# Designing a minibinder for PTS glucose transporter subunit IIA

The target is subunit IIA of a PTS glucose transporter from Actinomycetes, or possibly one domain of it. Its binding site spans strands, loops and helices, and mixes hydrophobic side chains with histidines and charged residues.

Target sequence: MFGFAKKKVVVIPPIHGPLLPLSSVNDAVFSSGMMGEGFAVEPDGFGEVVAPVSGKLVTVFKTGHAFAIKTPEGLEVLVHIGLDTVEMGGRGFAAHKASGENVVQGEKLITVDFDAVRAAGYDPVTLVVFTNKKCVDHVELNAGKATVFLN

Starting minibinder, 63 residues: SNSEVVMVLRVNIKGKTIKVSIYKDGDYTVEVSDSSDTYVIEEDFEDDGLAKLYVLAIKDYLR

Here is the predicted structure of the unmutated complex.
């Protein structure tokens, strides 16, 4: 143990805007922590959604409102764009990558029309969730990003 | 079974409550049943993250 640091993964926000506690979002599935630890971002600008980590896209949902990346370290990161936005049936979402592709942190993955999301009556808050709890020791939020310390 | 309960989600779809559970007994099993437990759909996963993605897809599909 002495001389070795815990492995960690740096996670950037997938969209611009202030970071919020995941516990503050208006969706009990996420706010309860049952899907995992994470954070939320309130979109305040452009509808460019980027990869929060490098890795393999294990899934991009058909509607383009959510995707998950598995990092080389084994961390699984879910990005869920808005609350209940699956109900939009893909309207306002354009995916630029497909399941199975490798992506680099900061790479554009989804274009979202957040004005359309709001106009349809949905909360645009975007969630970043670390879904494989066994992998996660703890999460630190600092300087506008997250550091996930691995078991 | 003598399994560890990882997650239980109750979803109301068209006035009907659907229970979606993840439990661990070796693998992670997602179990879907109605409020009366009259039918069960089960799927096994090697990690909890994959099981949770499946739960989210079920929730989205059943909407």
């Amino acid at each position: 143990m002495f001389g070795f640091a815990k492995k960690k993964v740096v996670v950037i926000p997938p969209i611009h805007g202030p970071l919020l506690p995941l516990s503050s979002v208006n969706d009990a599935v996420f706010s309860s922590g049952m899907m995992g630890e994470g954070f939320a971002v309130e979109p305040d600008g452009f509808g460019e959604v980027v990869a929060p980590v490098s890795g393999k896209l294990v899934t991009v949902f058909k509607t383009g409102h959510a995707f998950a990346i598995k990092t080389p370290e084994g961390l699984e990161v879910l990005v869920h764009i808005g609350l209940d936005t699956v109900e939009m049936g893909g309207r306002g979402f354009a995916a630029h990558k497909a399941s199975g592709e490798n992506v680099v942190q900061g790479e554009k993955l989804i274009t979202v029309d957040f004005d359309a999301v709001r106009a349809a009556g949905y909360d645009p808050v975007t969630l970043v969730v670390f879904t494989n709890k066994k992998c996660v020791d703890h999460v630190e939020l600092n300087a506008g990003k997250a550091t996930v310390f691995l078991n | 079974s003598n399994s560890e309960v990882v997650m239980v989600l109750r979803v109301n779809i068209k006035g009907k409550t659907i229970k979606v559970s993840i439990y661990k007994d070796g693998d992670y099993t997602v179990e879907v049943s109605d409020s009366s437990d009259t039918y069960v759909i089960e799927e096994d996963f090697e990690d909890d993250g994959l099981a949770k993605l499946y739960v989210l897809a079920i929730k989205d599909y059943l909407r």

All complexes here are computed models, and every binding outcome is predicted from them rather than measured. Each candidate mutates the parent sequence, meaning the best binder so far, and is compared with it.

## 1. G49S/L53I

In the binder's helix, G49 grazes target E76, T131 and N132, while L53 rests on target A68. What happens with G49S/L53I?

Prediction: Predicted affinity is much lower, and no reliable complex emerges. Serine may crowd a close approach, or β-branched isoleucine may fit the helix poorly, but the effects cannot be separated.

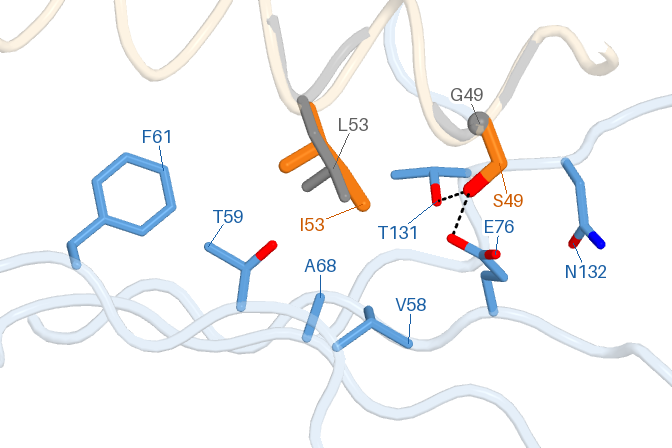
G49S/L53I near target A68, E76, T131 and N132, with old side chains gray, new ones orange and target residues blue. Each close-up shows one of several predicted models, with close polar atoms joined by dashes; the description keeps to bonds found in a majority of the models.

## 2. L9F/G49T

L9, on the binder's first strand, contacts target V29, and binder G49 lies near target T131. How does L9F/G49T fare?

Prediction: This pair has far lower predicted affinity and no dependable pose. Both candidates that replace glycine have suffered, suggesting limited room there, although the larger phenylalanine could also be responsible.

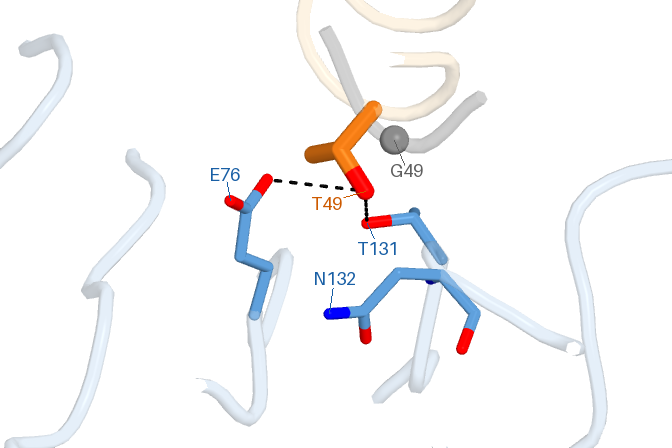
G49T beside target E76, T131 and N132.

## 3. M7D

Binder M7, also on the first strand, nestles against target loop residues M34 and M35. What does M7D do?

Prediction: Predicted affinity falls sharply, and the binder's placement becomes uncertain. Short, charged aspartate is probably a poor partner for two hydrophobic methionines.

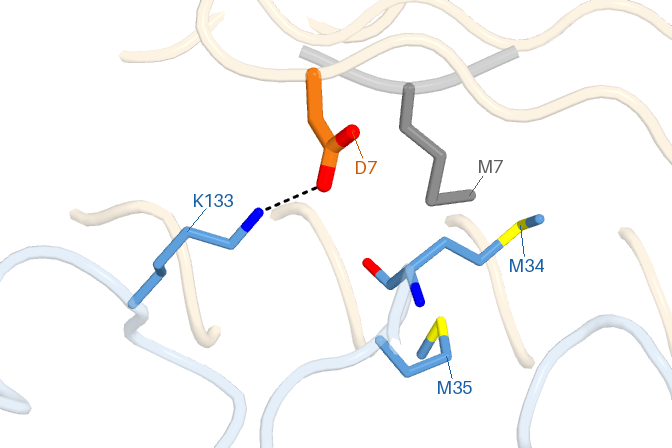
M7D with target M34, M35 and K133.

## 4. M7G/L56K

Binder M7 meets the target's methionine pair, while helix residue L56 lies against target F61, L78 and H80. What follows from M7G/L56K?

Prediction: The result is much lower predicted affinity, without a trustworthy pose. Glycine removes a packing side chain and lysine brings charge to a largely nonpolar patch, so either could be costly.

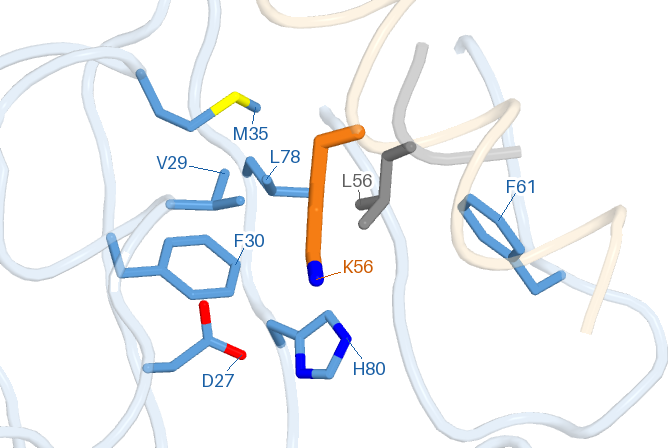
L56K among target F30, M35, F61, L78 and H80.

## 5. G49Y/L56Y

Binder G49 skims target E76, T131 and N132, and binder L56 contacts target F61, L78 and H80. How does G49Y/L56Y compare?

Prediction: Predicted affinity is far lower, with no well-defined complex. Two bulky rings on this face may hold the helix away from the target, though neither is tested alone.

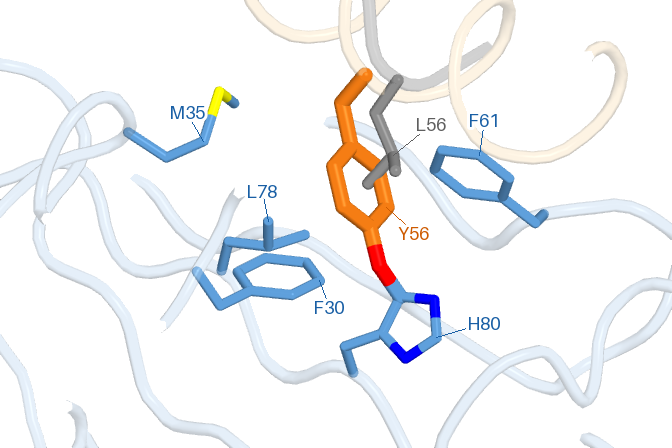
L56Y with target F30, M35, F61, L78 and H80.

## 6. L56N

L56N changes only the binder leucine facing target F61, L78 and H80. What is its effect?

Prediction: This mutation alone makes predicted affinity much lower and leaves the pose unresolved. Asparagine is branched like leucine but smaller and polar, which suggests that hydrophobic packing matters here.

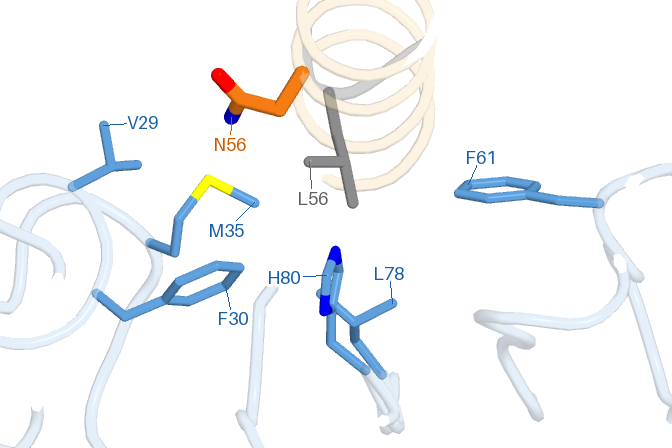
L56N near target F30, F61, L78 and H80.

## 7. R63N

The binder's terminal R63 forms a salt bridge with target E87. What changes with R63N?

Prediction: Predicted affinity is essentially unchanged, and the parent sequence is kept. N63 only brushes target V86 and E87, and binder K59 loses contact with target V29. The salt bridge apparently adds little, perhaps because a chain end is mobile and easily solvated.

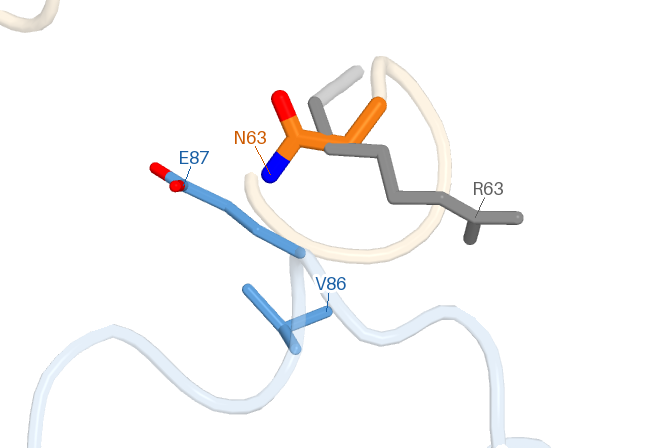
R63N beside target V86 and E87, with the old binder overlaid on the new pose.

## 8. D47H/R63T

Binder loop residue D47 sits near the similarly charged target E76, while binder R63 pairs with target E87. What comes of D47H/R63T?

Prediction: Predicted affinity is much lower, and no convincing pose is found. The tolerance of R63N casts suspicion on D47H, though threonine may behave differently. The contacts do not explain why removing a like-charge pairing would hurt.

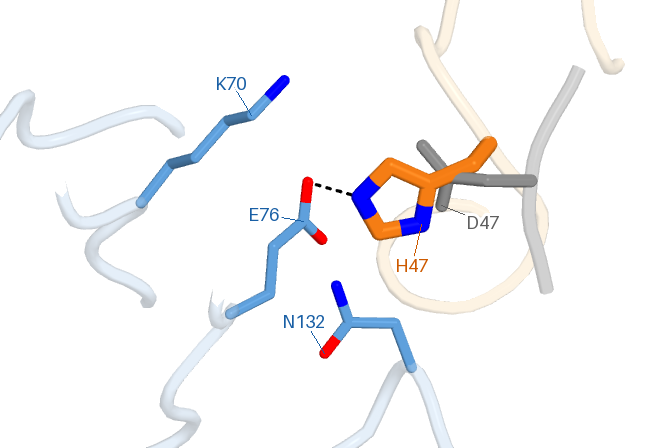
D47H with target K70, E76 and N132.

## 9. M7F/L50R

Binder M7 touches target M34 and M35, and the backbone of helix residue L50 hydrogen-bonds to target E76. How does M7F/L50R perform?

Prediction: It has lower predicted affinity. F7 still meets both methionines. R50 contacts target V58 but lacks the backbone bond, and binder L53 gains contact with target E76. A rigid ring may fit less well than flexible methionine, although this pair alone cannot assign the loss.

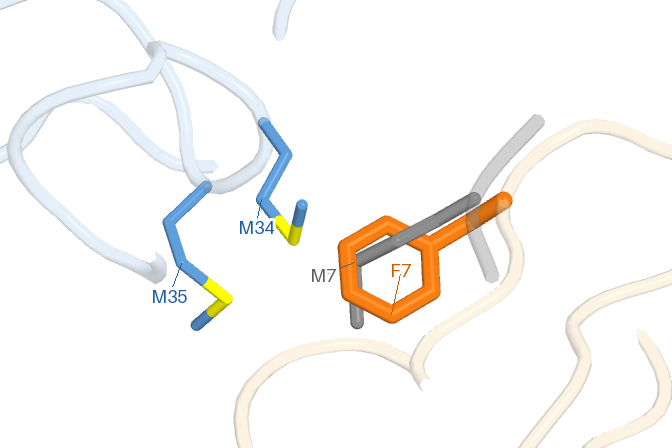
M7F against target M34 and M35.

## 10. M7W/D47H

With binder M7 on the target's methionine pair and binder D47 near target E76, what does M7W/D47H bring?

Prediction: A large drop in predicted affinity follows, with no reliable placement. Tryptophan may be too bulky, but D47H also appears in candidate 8 and could account for both losses.

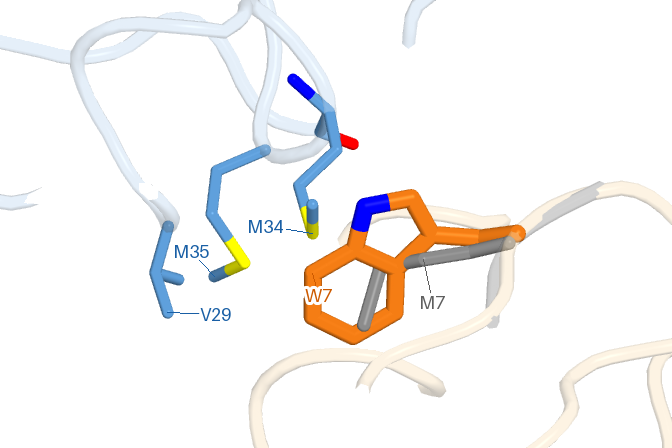
M7W overlaid on the parent's pose, near target V29, M34 and M35.

## 11. V8Y/D48Y

Binder strand residue V8 has no steady target contact. Helix residue D48 touches target N132 and hydrogen-bonds to the backbone of target K133. What about V8Y/D48Y?

Prediction: Predicted affinity is far lower, and the complex is poorly defined. D48Y removes a carboxylate suited to backbone NH groups, while V8Y might disturb the binder's own fold.

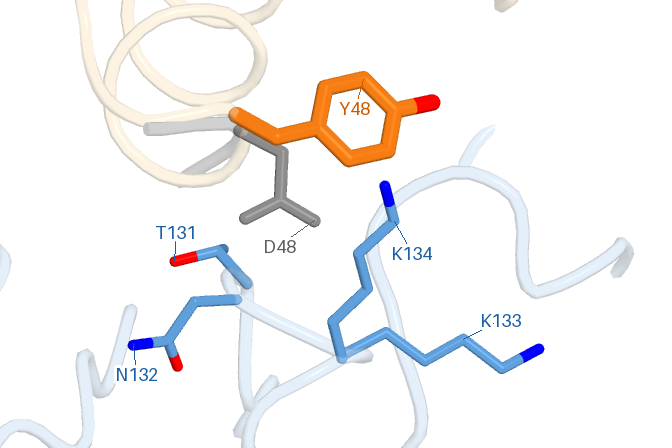
D48Y beside target T131, N132, K133 and K134.

## 12. M7A/D48E

M7A/D48E shortens the binder side chain on target M34 and M35 and lengthens the one at target N132 and K133. What is the net effect?

Prediction: Overall, predicted affinity is lower, and the pose is uncertain. Alanine probably gives up methionine packing, while glutamate's contribution cannot be read from this pair alone.

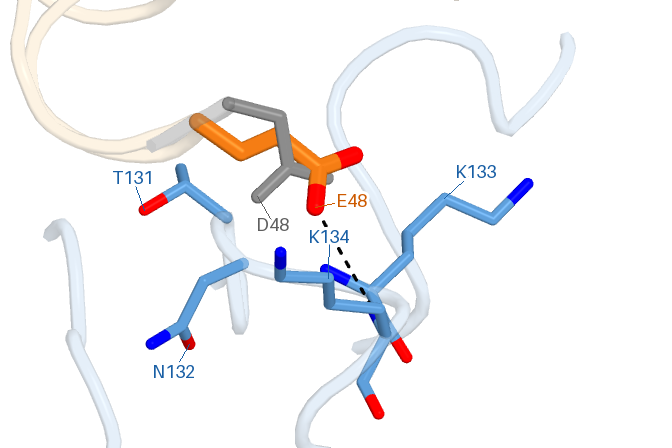
D48E near target T131, N132, K133 and K134.

## 13. D48T/L50N

Binder D48 bonds to the backbone of target K133, and the backbone of binder L50 bonds to target E76. How does D48T/L50N fare?

Prediction: Much lower predicted affinity results, with no credible pose. Threonine lacks the acid's charge, and both replacements are modest helix formers, so contacts or local structure may suffer.

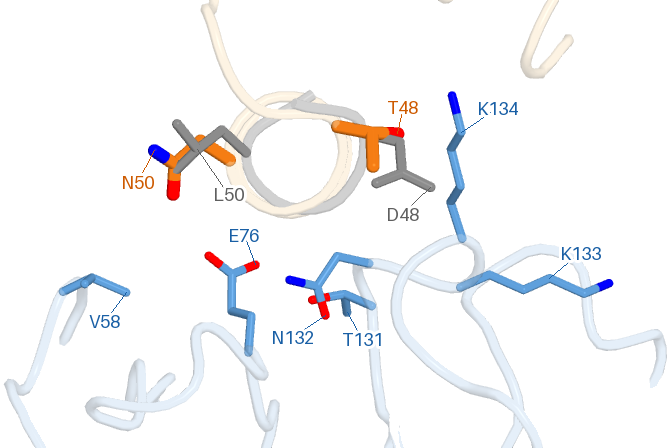
D48T/L50N with target V58, E76, N132 and K133.

## 14. L50R

What does L50R do alone, at the binder position whose backbone bonds to target E76?

Prediction: Predicted affinity stays about level, so the mutation is not adopted. R50 only grazes target E76, while binder L53 gains contact with that glutamate. This tolerance points to M7F, or the combination, as the problem in candidate 9.

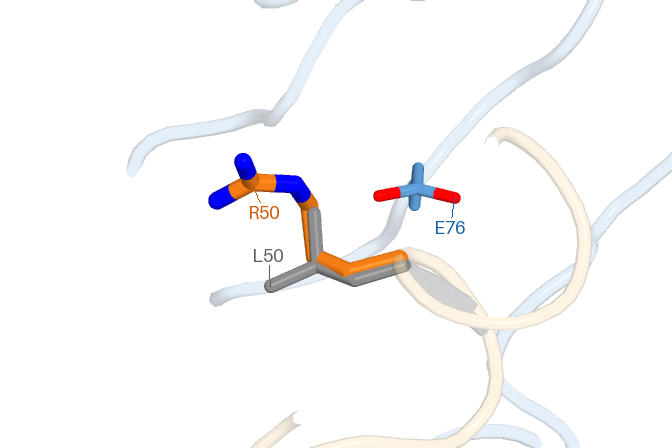
L50R beside target E76.

## 15. M7A

M7A trims the binder side chain touching target M34 and M35 to a methyl group. What happens?

Prediction: Predicted affinity is far lower, with no dependable complex. Alanine is probably too short to reach the methionines. The loss is milder in candidate 12, hinting that D48E partly compensates there.

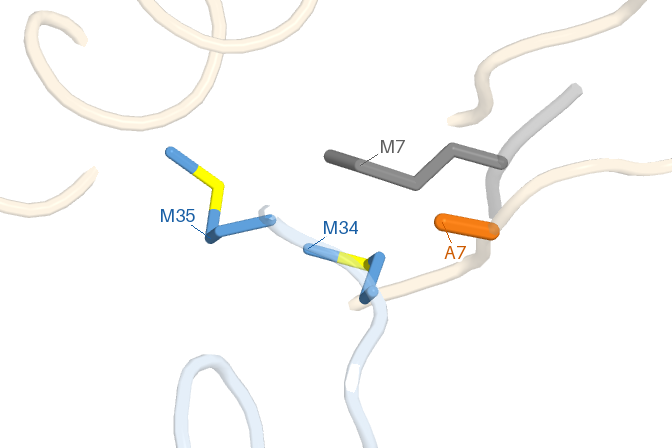
M7A with target M34 and M35.

## 16. K52H/L53H

In the binder's helix, K52 lies against target M35 and T131 and hydrogen-bonds to the latter's backbone. Neighboring L53 covers target A68. What follows from K52H/L53H?

Prediction: The binder cannot be placed confidently, and predicted affinity is much lower. Histidine lacks both lysine's flexible reach and leucine's nonpolar shape, so either mutation could explain this.

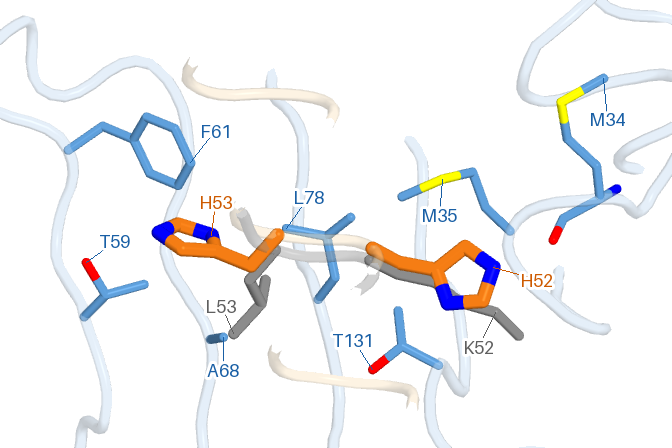
K52H/L53H overlaid on the parent's pose, near target M35, A68 and T131.

## 17. D48E

Binder D48 contacts target N132 and bonds to the backbone of target K133. What does D48E do by itself?

Prediction: Predicted affinity is higher, and this candidate becomes the parent sequence. E48 rests against target N132 and K133 and hydrogen-bonds to the backbones of both K133 and K134. The extra methylene likely brings the carboxylate within reach of both. Farther along the helix, binder L53 gains contact with target T59, and binder Y61 meets target F61 and hydrogen-bonds to target T63.

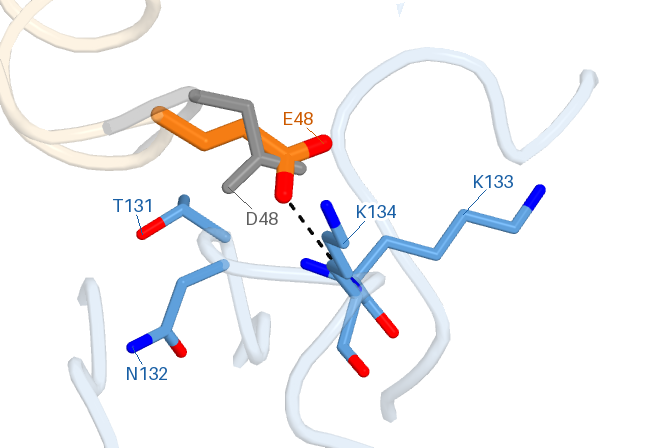
D48E with target T131, N132, K133 and K134.

## 18. Y28D/L56H

Y28, on the binder's third strand, lightly touches target K134, while binder L56 sits on target F61, L78 and H80. How does Y28D/L56H compare?

Prediction: Predicted affinity is far lower, with no reliable pose, and the D48E parent stays. A polar histidine on the hydrophobic patch is a plausible cause, in line with L56N, but Y28D may contribute.

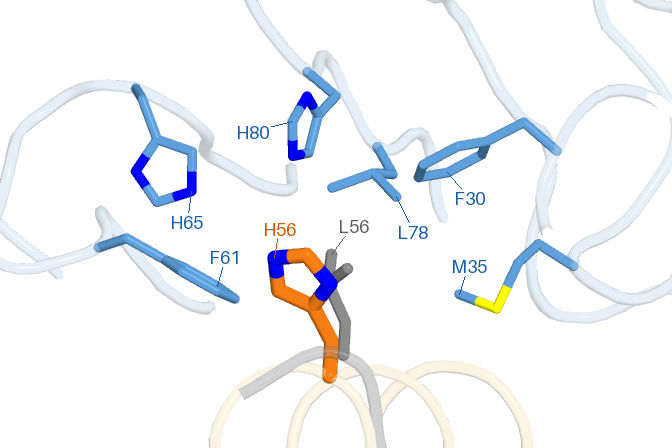
L56H overlaid on the parent's pose, among target F30, F61, L78 and H80.

## 19. G26Y/D60E

Binder loop residue G26 makes no steady target contact. Helix residue D60 hydrogen-bonds to target H65 and touches target V86. What does G26Y/D60E do?

Prediction: The pair gives higher predicted affinity, and both mutations are kept. E60 hydrogen-bonds to target H65 and H80 and lies against H80 and V86. Binder R63 gains packing with target E87 but loses a salt bridge to target D84, and binder L56 loses contact with target H80. The longer acid's reach to both histidines is a likely explanation. Y26 still has no steady target contact, but an indirect contribution cannot be excluded.

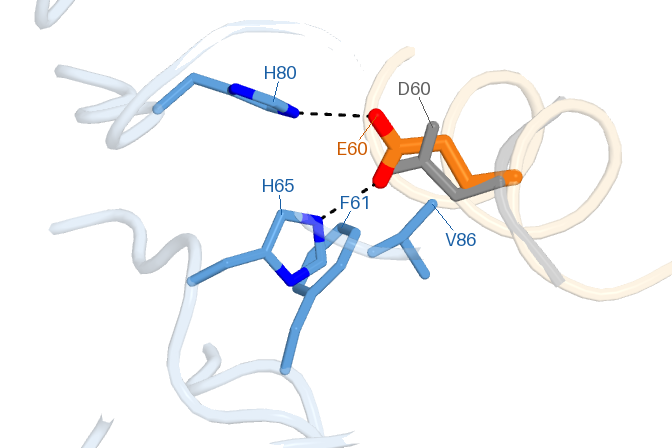
D60E with target F61, H65, H80 and V86.

## The resulting design

The best design carries G26Y/D48E/D60E. Its predicted affinity is much higher than that of the starting binder, and its interface is modelled with moderate confidence.

Final sequence: SNSEVVMVLRVNIKGKTIKVSIYKDYDYTVEVSDSSDTYVIEEDFEDEGLAKLYVLAIKEYLR

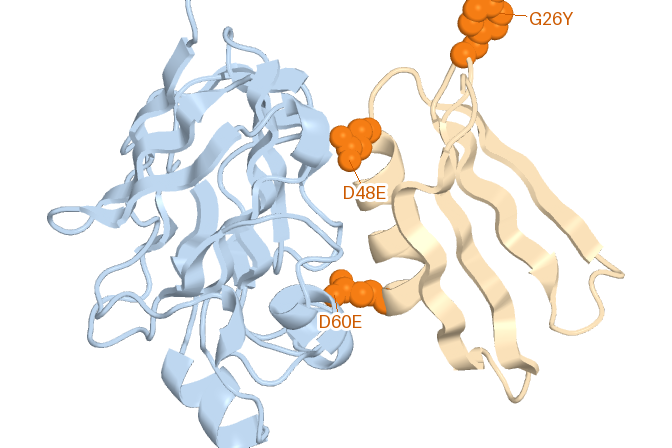
The final complex, with the target pale blue, the binder pale orange and the mutated side chains as orange spheres.

## What this target wants from a binder

The predictions favor a helix with a hydrophobic center and a long acidic side chain near each end. In the final model, binder L56 sits among target F30, M35, F61 and L78, and binder L53 covers target A68. From the first strand, binder M7 meets target M34 and M35. Glutamate is preferred at binder position 48, reaching the backbone of target K133 and K134. It probably also suits position 60, between target H65 and H80, although that mutation is tested only with G26Y.

The favored model also keeps binder K52 against target M35 and T131, binder Y61 on the target loop from F61 to T63, and binder D47 in a salt bridge with target K70. Binder positions 50 and 63 appear more forgiving, tolerating arginine and asparagine respectively.

The predictions most clearly disfavor a small or acidic residue at binder position 7 and a polar replacement for L56. Enlarging binder G49, placing an aromatic ring at position 7, removing the acid at 47 or 48, and replacing K52 or L53 also look unfavorable, though that evidence comes only from paired mutations.